User: My target is the chemotaxis protein CheW from Nocardioides, possibly just one domain of it: MTPTTHLHASPTPWVPVDVQTQYCTFAVDGLLFGVPITQVQEVLRWQPLTPVPLASEQVRGLLNLRGQIVTAVCLRRCLGRPFPDDGDPPLNVVVRSAGEAVSLLVDEVGDVVDTAGHELLPAPANLPAPVRDLLQGVVALPEAILLVLDVDRTVGVPLENPAGGTP

My starting nanobody is: QVQLVETGGGLVQAGGSLRLSCATSGFDFDLYSFGWYRQAPGKERELVASIRRSGRTNYADSVKGRFTISRDNAKNTISLEMNSLKPDDTAVYYCNIPLSGGIRVGNWGQGTQVTVSS

Backbone model:
């Protein structure tokens, strides 16, 4: 995709450099996450889910996206975080992993953030293991730490586990 | 391009009222929560009011009972009705998208100046 605006110093028609540093951002339990925009299909409001018997705890159900059946994975459960008593219904951040669409259920969505000029660093050792283990790394932004989610790892474990914790 | 543009500021005497407006474009308004922030000279920017996707509101203690935030999903606008204004309310007011915990990621607009004279 070639950007039509010049928000970066050196866009070229042959190399979409901006795409590699741009993240769709969202929040779960007060934590700020990002996923590369190239892995995001779309963002959708909450919709009722079809239950999946014997699925892992992280699988919240199924949704029908224009005829495609998409598994909804609860990121709060993946991270070991409690549900708020007074929260709005979650939003769907539909990501692509291994050629398949999977919905990540999140609390809030934010703007697209460009991390050009900021390094992706290893996740700090003091993060709780359930959070740290799902990250590709972190980016220190002026007012926040962006937790860059490893999409394939995040959705792969809930969908591939044995019968006791597998869909 | 995502835009949030603040209007409605001005000079008003203490005890007066103002209504701020935030016009938004370039994104699906219904998917977002919004907040009004303010920054007085020499102070850090603070969240004074927020409104969730559901319409649920939250206010800083310093403005509770005097300020009302609202959203108009048909017009893609957010408003801040400010009553019983005090000199301490003098600040530049900004609208933006708060994430859980008040964290903001994105650019600030120019804001709109509110000046309350005693």
């Amino acid at each position: 995709m070639t950007p039509t605006t010049h928000l970066h110093a050196s866009p070229t028609p042959w190399v979409p450099v901006d795409v590699q540093t741009q993240y769709c951002t969202f929040a779960v339990d007060g934590l700020l996450f990002g996923v590369p925009i190239t892995q995001v299909q779309e963002v959708l409001r909450w919709q009722p889910l079809t239950p999946v018997p014997l699925a892992s705890e992280q699988v919240r159900g199924l949704l029908n996206l224009r005829g495609q059946i998409v598994t909804a994975v609860c990121l709060r459960r993946c991270l070991g975080r409690p549900f708020p008593d007074d929260g709005d219904p979650p939003l769907n951040v539909v990501v692509r992993s291994a050629g398949e669409a999977v919905s990540l259920l999140v609390d809030e969505v934010g703007d697209v953030v460009d991390t050009a000029g900021h390094e992706l660093l290893p996740a700090p050792a003091n993060l709780p293991a359930p959070v740290r283990d799902l990250l590709q790394g972190v980016v220190a932004l002026p007012e926040a730490i962006l937790l860059v989610l490893d999409v394939d790892r995040t959705v792969g474990v809930p969908l591939e586990n044995p019968a006791g914790g597998t869909p | 391009q995502v835009q949030l543009v603040e209007t409605g500021g001005g000079l008003v005497q203490a005890g007066g009222s103002l209504r701020l407006s935030c016009a938004t474009s370039g994104f699906d308004f219904d998917l977002y929560s919004f907040g009004w922030y303010r920054q007085a000279p020499g102070k850090e920017r603070e969240l004074v009011a927020s409104i969730r996707r559901s319409g649920r509101t939250n206010y800083a203690d310093s403005v509770k009972g005097r300020f009302t935030i609202s959203r108009d999903n048909a017009k893609n606008t957010i408003s801040l009705e400010m009553n019983s204004l005090k000199p301490d309310d003098t600040a530049v007011y900004y609208c933006n998208i708060p994430l859980s915990g008040g964290i903001r990621v994105g650019n600030w607009g120019q804001g709109t100046q509110v000046t309350v004279s005693s």

How does it sit on the target?

Advisor: Its three CDR loops cover several strands and neighbouring loops. Numbering each chain sequentially, CDR1 residues Asp28 and Asp30 form salt bridges with target Arg45, while Leu31 and Tyr32 supply packing. CDR2 meets the target's acidic Asp86 and Asp88, and CDR3 residues Leu99 and Val105 lie against target Leu32. All structures and outcomes here are computed, and only experiments could confirm them.

User: What does the substitution Y32W do?

Advisor: Y32W is predicted to bind far worse, so the starting design stays. Tyr32 rests against target Val109 and Gly110, whereas the tryptophan mutant cannot be placed reliably. The larger ring may not fit so close to the strand.

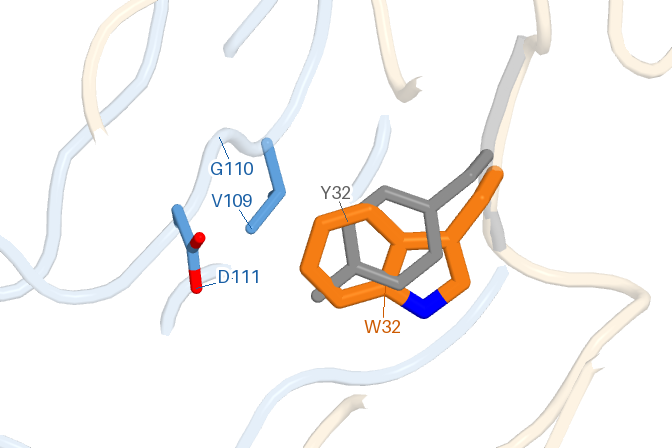
Y32W, with the old side chain gray, the new one orange, and target Val109, Gly110 and Asp111 blue. Here and below, any dashes link polar atoms that lie close in one sampled model; the text follows the consensus of the predictions, so the two can differ.

User: And I103T, in CDR3?

Advisor: I103T is superior by the score and becomes the running best. Ile103 only grazes target Gly30 and Ala144, and Thr103 similarly skims Glu143 and Ala144. Such faint contacts explain little, though a smaller polar residue may suit the interface's edge.

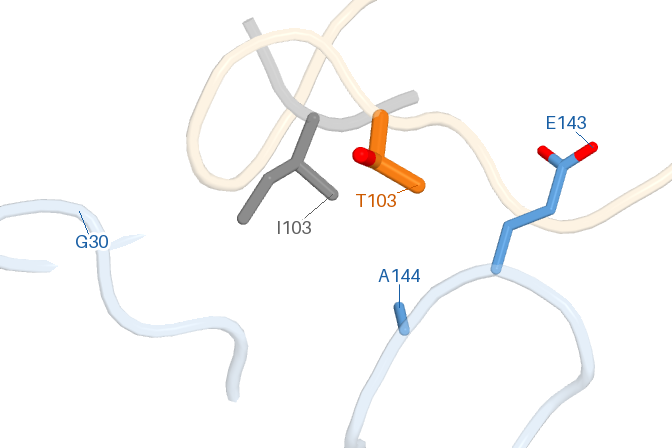
I103T beside target Gly30, Glu143 and Ala144.

User: What happens with S100D?

Advisor: S100D leaves predicted binding about the same and is not kept. Both CDR3 residues touch target Gly30 and hydrogen-bond to its backbone. Aspartate also brings a like charge near target Asp107, and binder Leu99 loses target Val109, with no evident net cost.

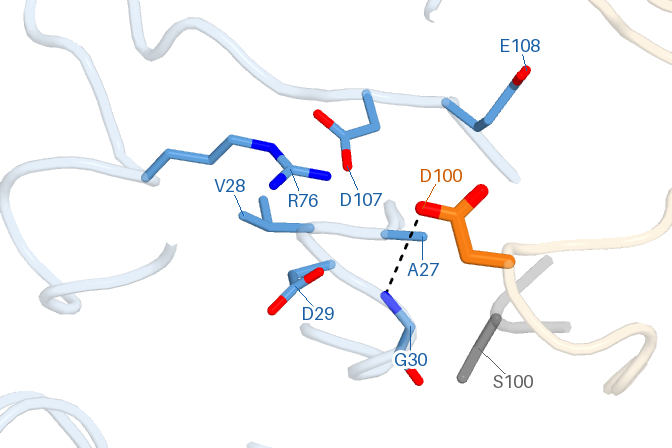
S100D near target Gly30, Asp107 and Glu108, with the old binder overlaid on the new pose.

User: How does V105L compare?

Advisor: By the score, V105L is level with the running best, so valine stays. This CDR3 valine meets the target's hydrophobic Leu32, Val113 and Leu141. Leucine keeps Leu32 and Val113 but not Leu141, and binder Leu99 again loses target Val109. Extra bulk appears to add nothing.

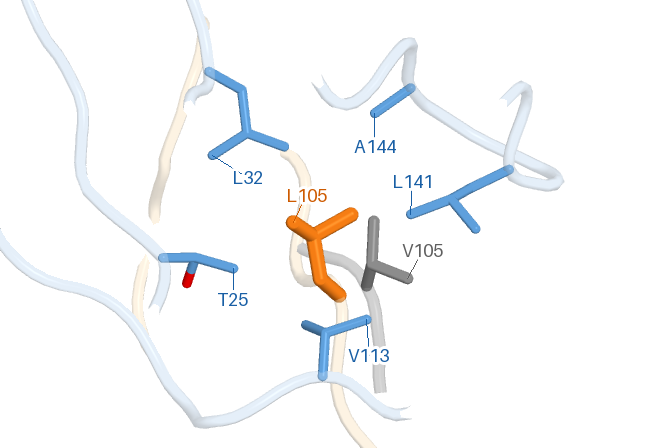
V105L with target Leu32, Val113 and Leu141.

User: What about L31K, in CDR1?

Advisor: The L31K mutant is predicted to bind far worse and is dropped. Leu31 lies against target Val43 and Arg45. Lysine keeps these, adds Leu44 and hydrogen-bonds to the Val43 backbone, but binder Leu99 loses target Glu108 and Val109. A positive charge probably sits poorly on a hydrophobic patch beside an arginine.

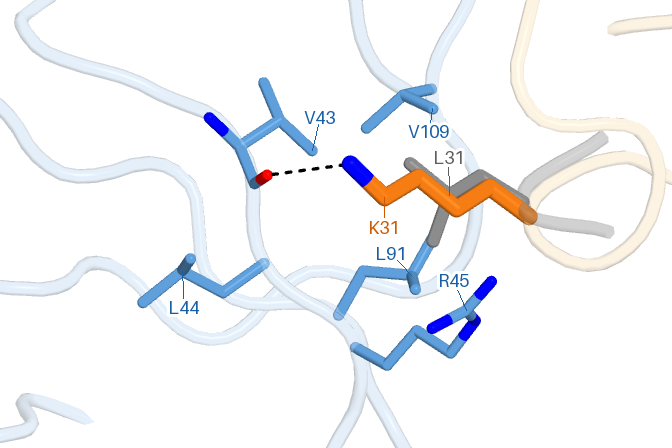
L31K with target Val43, Leu44 and Arg45.

User: And L31M at the same position?

Advisor: L31M is predicted to bind about as well, and leucine is retained. Methionine preserves the packing against target Val43 and Arg45 and reaches Leu44, while binder Arg53 gains a backbone hydrogen bond with target Asp88. A flexible, uncharged chain seems an adequate replacement.

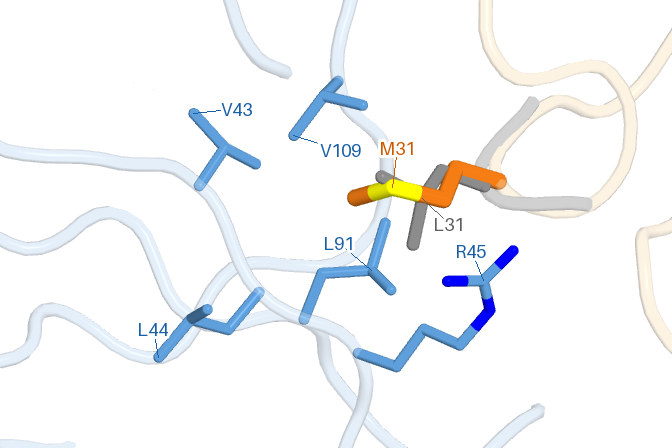
L31M beside target Val43, Leu44 and Arg45.

User: What does L99I do in CDR3?

Advisor: L99I is predicted to bind better and joins I103T in the running best. Leucine contacts target Leu32, Glu108, Val109 and Gly110; isoleucine exchanges Glu108 and Gly110 for Phe26 and Ala27. Branching nearer the backbone plausibly fits this hydrophobic strand surface more closely.

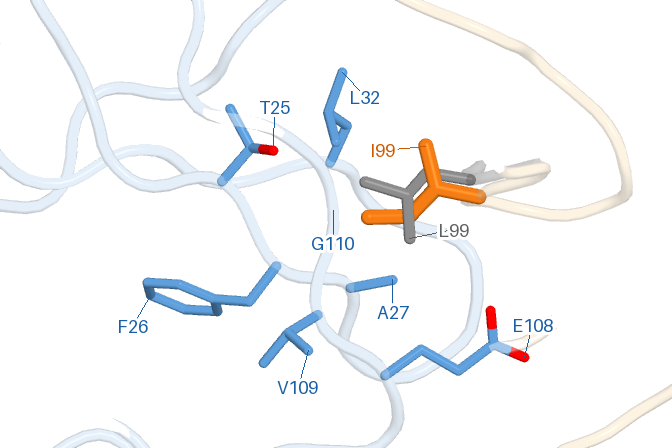
L99I among target Phe26, Ala27, Leu32 and Val109.

User: How does R104Y fare?

Advisor: R104Y is inferior by the score, so arginine stays. Arg104, in CDR3, forms a salt bridge with target Asp111, while tyrosine merely brushes target Glu143. Losing a positive charge in these acidic surroundings is the likely cost.

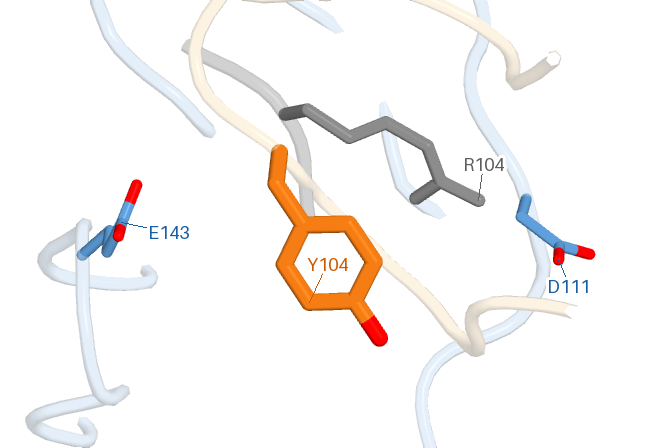
R104Y with target Asp111 and Glu143.

User: What is the effect of L31I?

Advisor: With L31I, the nanobody is predicted to bind worse, and the substitution is discarded. Isoleucine keeps target Val43 but trades Arg45 for Val109. Its branch near the backbone may prevent the packing against Arg45 that leucine and methionine achieve.

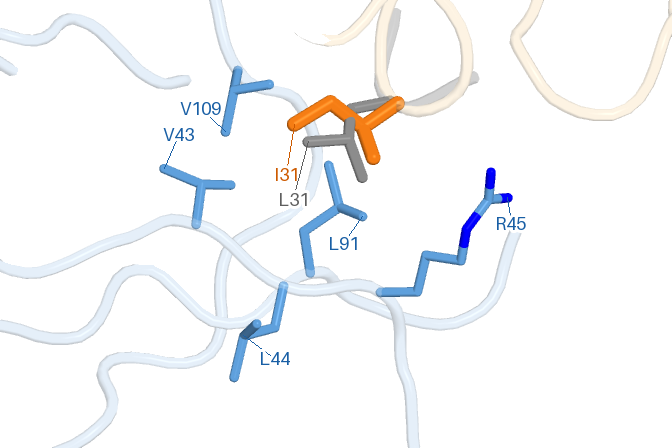
L31I near target Val43, Arg45 and Val109.

User: And S100Q?

Advisor: S100Q is predicted to bind worse, so serine remains. Ser100 hydrogen-bonds to the backbone of target Gly30 and touches target Leu32. Glutamine makes only glancing contact with target Ala27, Gly30, Asp107 and Glu108, perhaps because it is too long to settle where serine and aspartate do.

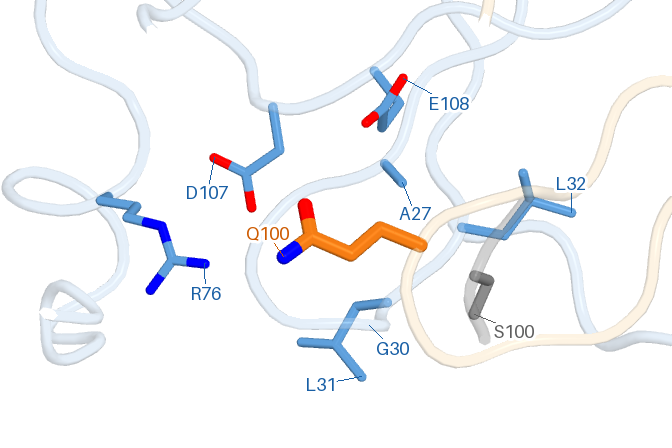
S100Q with target Ala27, Gly30, Asp107 and Glu108.

User: What about L31F?

Advisor: By the score, L31F is inferior and is not adopted. Phenylalanine retains target Val43 and Arg45 and adds Leu44, and binder Ser54 gains a backbone hydrogen bond with target Asp88. The contacts do not explain the decline. Methionine reaches the same residues without penalty, so the rigid ring may be responsible.

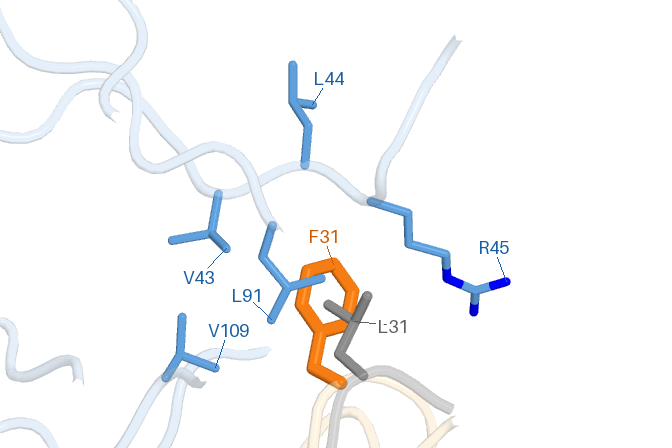
L31F against target Val43, Leu44 and Arg45.

User: What does P98A do?

Advisor: P98A is predicted to bind better and is carried forward. Either residue hardly reaches target Glu108, but its CDR3 neighbours change their contacts. Ile97 gains target Asp111, Ile99 gains target Glu108, and Ser100 exchanges its hydrogen bond to target Gly30 for a backbone one with Glu108. Removing proline's constraint may let the loop settle against the strand.

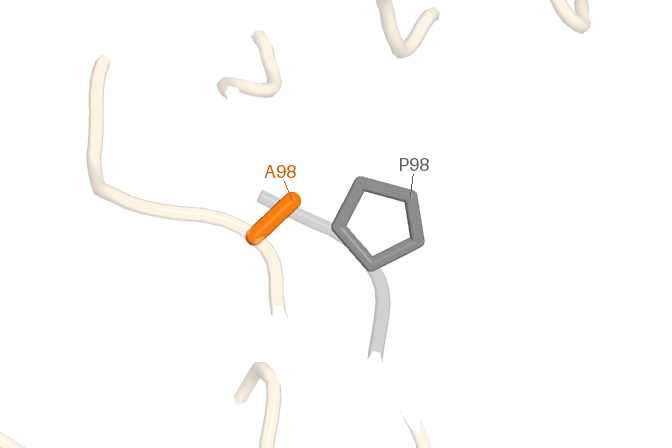
P98A, with no target residue close enough to be drawn.

User: How about R53F, in CDR2?

Advisor: R53F makes little difference to predicted binding and is left out. Phenylalanine keeps the packing against target Leu91 but loses arginine's hydrogen bonds to the backbones of target Pro89 and Asp107. Gains elsewhere may compensate: binder Asp30 and Leu31 pack against target Arg45 and Leu44 respectively, and binder Arg52 forms a salt bridge with target Asp88.

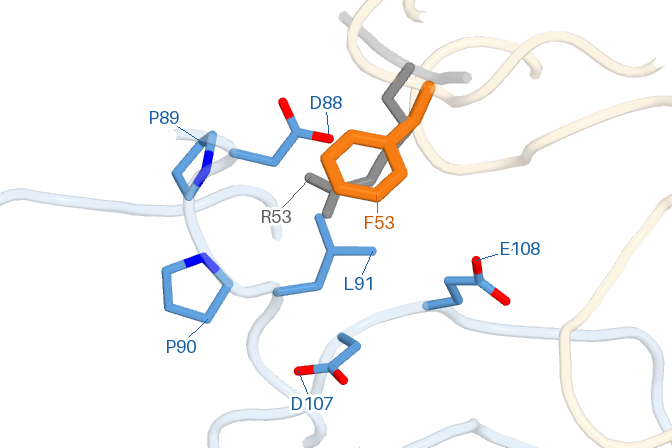
R53F with target Pro89, Leu91 and Asp107.

User: And R56K?

Advisor: R56K is about equal by the score, so arginine stays. Arg56, in CDR2, packs against target Asp86 and forms a salt bridge with it. Lysine hydrogen-bonds to that residue's backbone instead, while binder Ile97 loses target Asp111. Either way of holding the acidic loop seems workable.

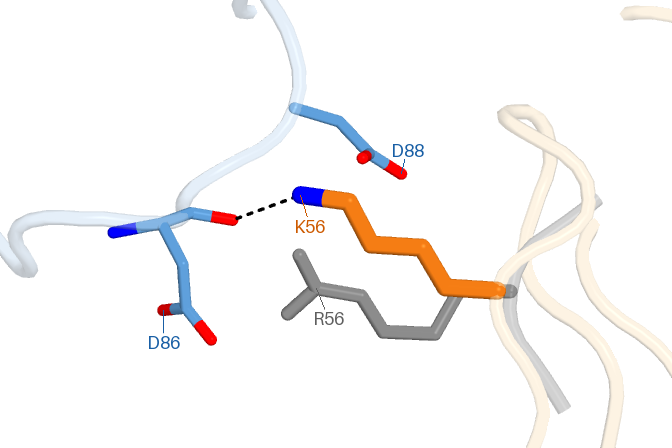
R56K beside target Asp86 and Asp88.

User: What happens with S100R?

Advisor: The S100R mutant is predicted to bind worse and is set aside. Ser100 touches target Gly30 and hydrogen-bonds to target Glu108 through both backbone and side chain. Arginine bonds to the Gly30 backbone and spreads onto the target's Leu31 and Leu32, but loses the side-chain bond to Glu108. As with glutamine, length seems unhelpful here.

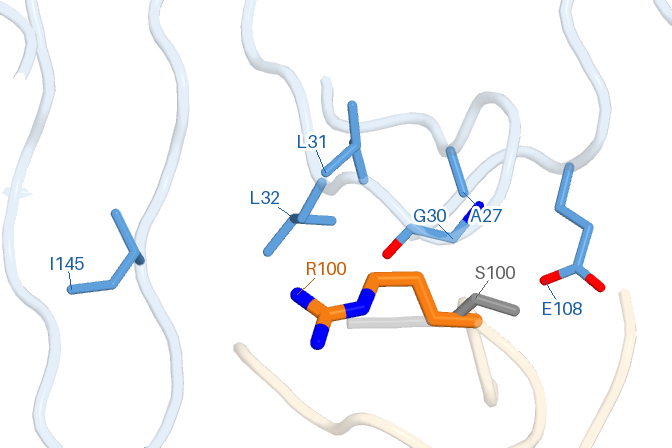
S100R with target Gly30, Leu31, Leu32 and Glu108.

User: How does R52H compare?

Advisor: Predicted binding is essentially unchanged by R52H, which is not kept. In the running best, this CDR2 arginine only grazes target Asp88, as does histidine. Binder Ser54 loses its hydrogen bond to Asp88, Arg56 its salt bridge to target Asp86, and Val105 its contact with target Leu141. Why these losses cost so little is unclear.

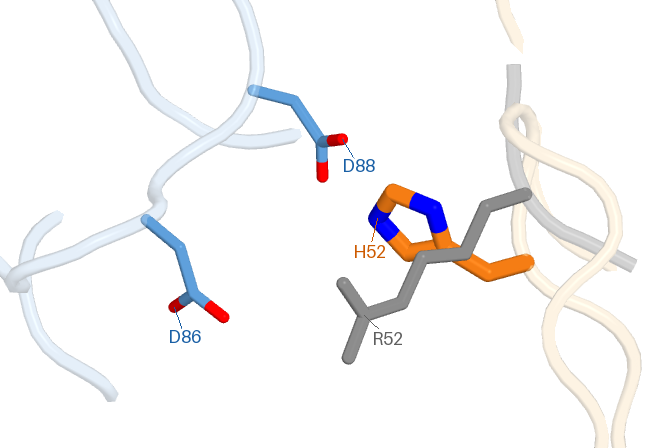
R52H near target Asp86 and Asp88.

User: And I99L?

Advisor: I99L is inferior by the score, so isoleucine stays. Ile99 contacts target Phe26, Ala27, Leu32, Glu108 and Val109, whereas leucine retains only Ala27 and Glu108. The pose shifts, and binder Val105 loses target Leu141. This reversal supports the inference that shape matters here beyond hydrophobicity.

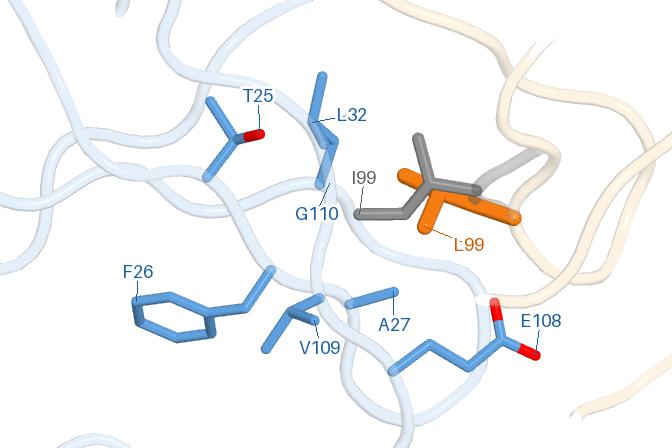
I99L among target Phe26, Ala27, Leu32, Glu108 and Val109.

User: Which design is best overall?

Advisor: The mutant carrying P98A+L99I+I103T is predicted to bind far better than the start, with a confidently modelled interface. Its sequence is: QVQLVETGGGLVQAGGSLRLSCATSGFDFDLYSFGWYRQAPGKERELVASIRRSGRTNYADSVKGRFTISRDNAKNTISLEMNSLKPDDTAVYYCNIAISGGTRVGNWGQGTQVTVSS

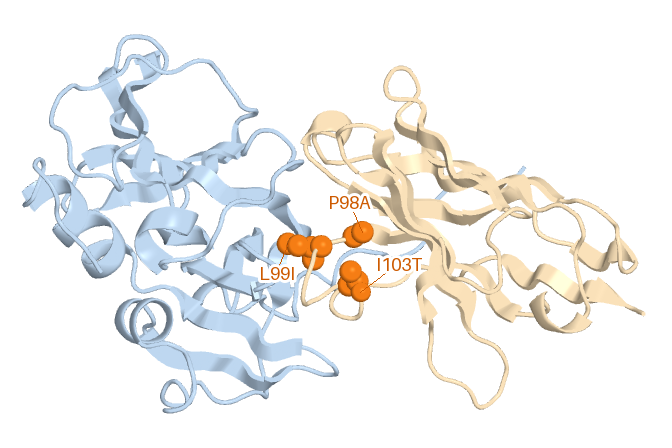
The final complex, with the target pale blue, the binder pale orange, and side chains that differ from the start as orange spheres.

User: What does this target want from a binder?

Advisor: The predictions favor closely fitted packing on the strands: binder Ile99 against target Phe26, Ala27 and Leu32, binder Tyr32 against target Val109 and Gly110, and leucine or methionine at binder position 31. In CDR3 they also favor alanine over proline at 98, a short polar residue at 100 and threonine over isoleucine at 103, with valine or leucine at 105.

Complementary charges surround this packing in the models. Binder Asp28 and Asp30 pair with target Arg45, though neither is varied, and binder Arg104 pairs with target Asp111 or, in the final design, Glu143. CDR2 tolerates the substitutions tried at 52, 53 and 56.

The predictions argue most strongly against tryptophan at binder position 32 and lysine at 31. They also disfavor isoleucine or phenylalanine at 31, leucine at 99, long side chains at 100 and tyrosine at 104.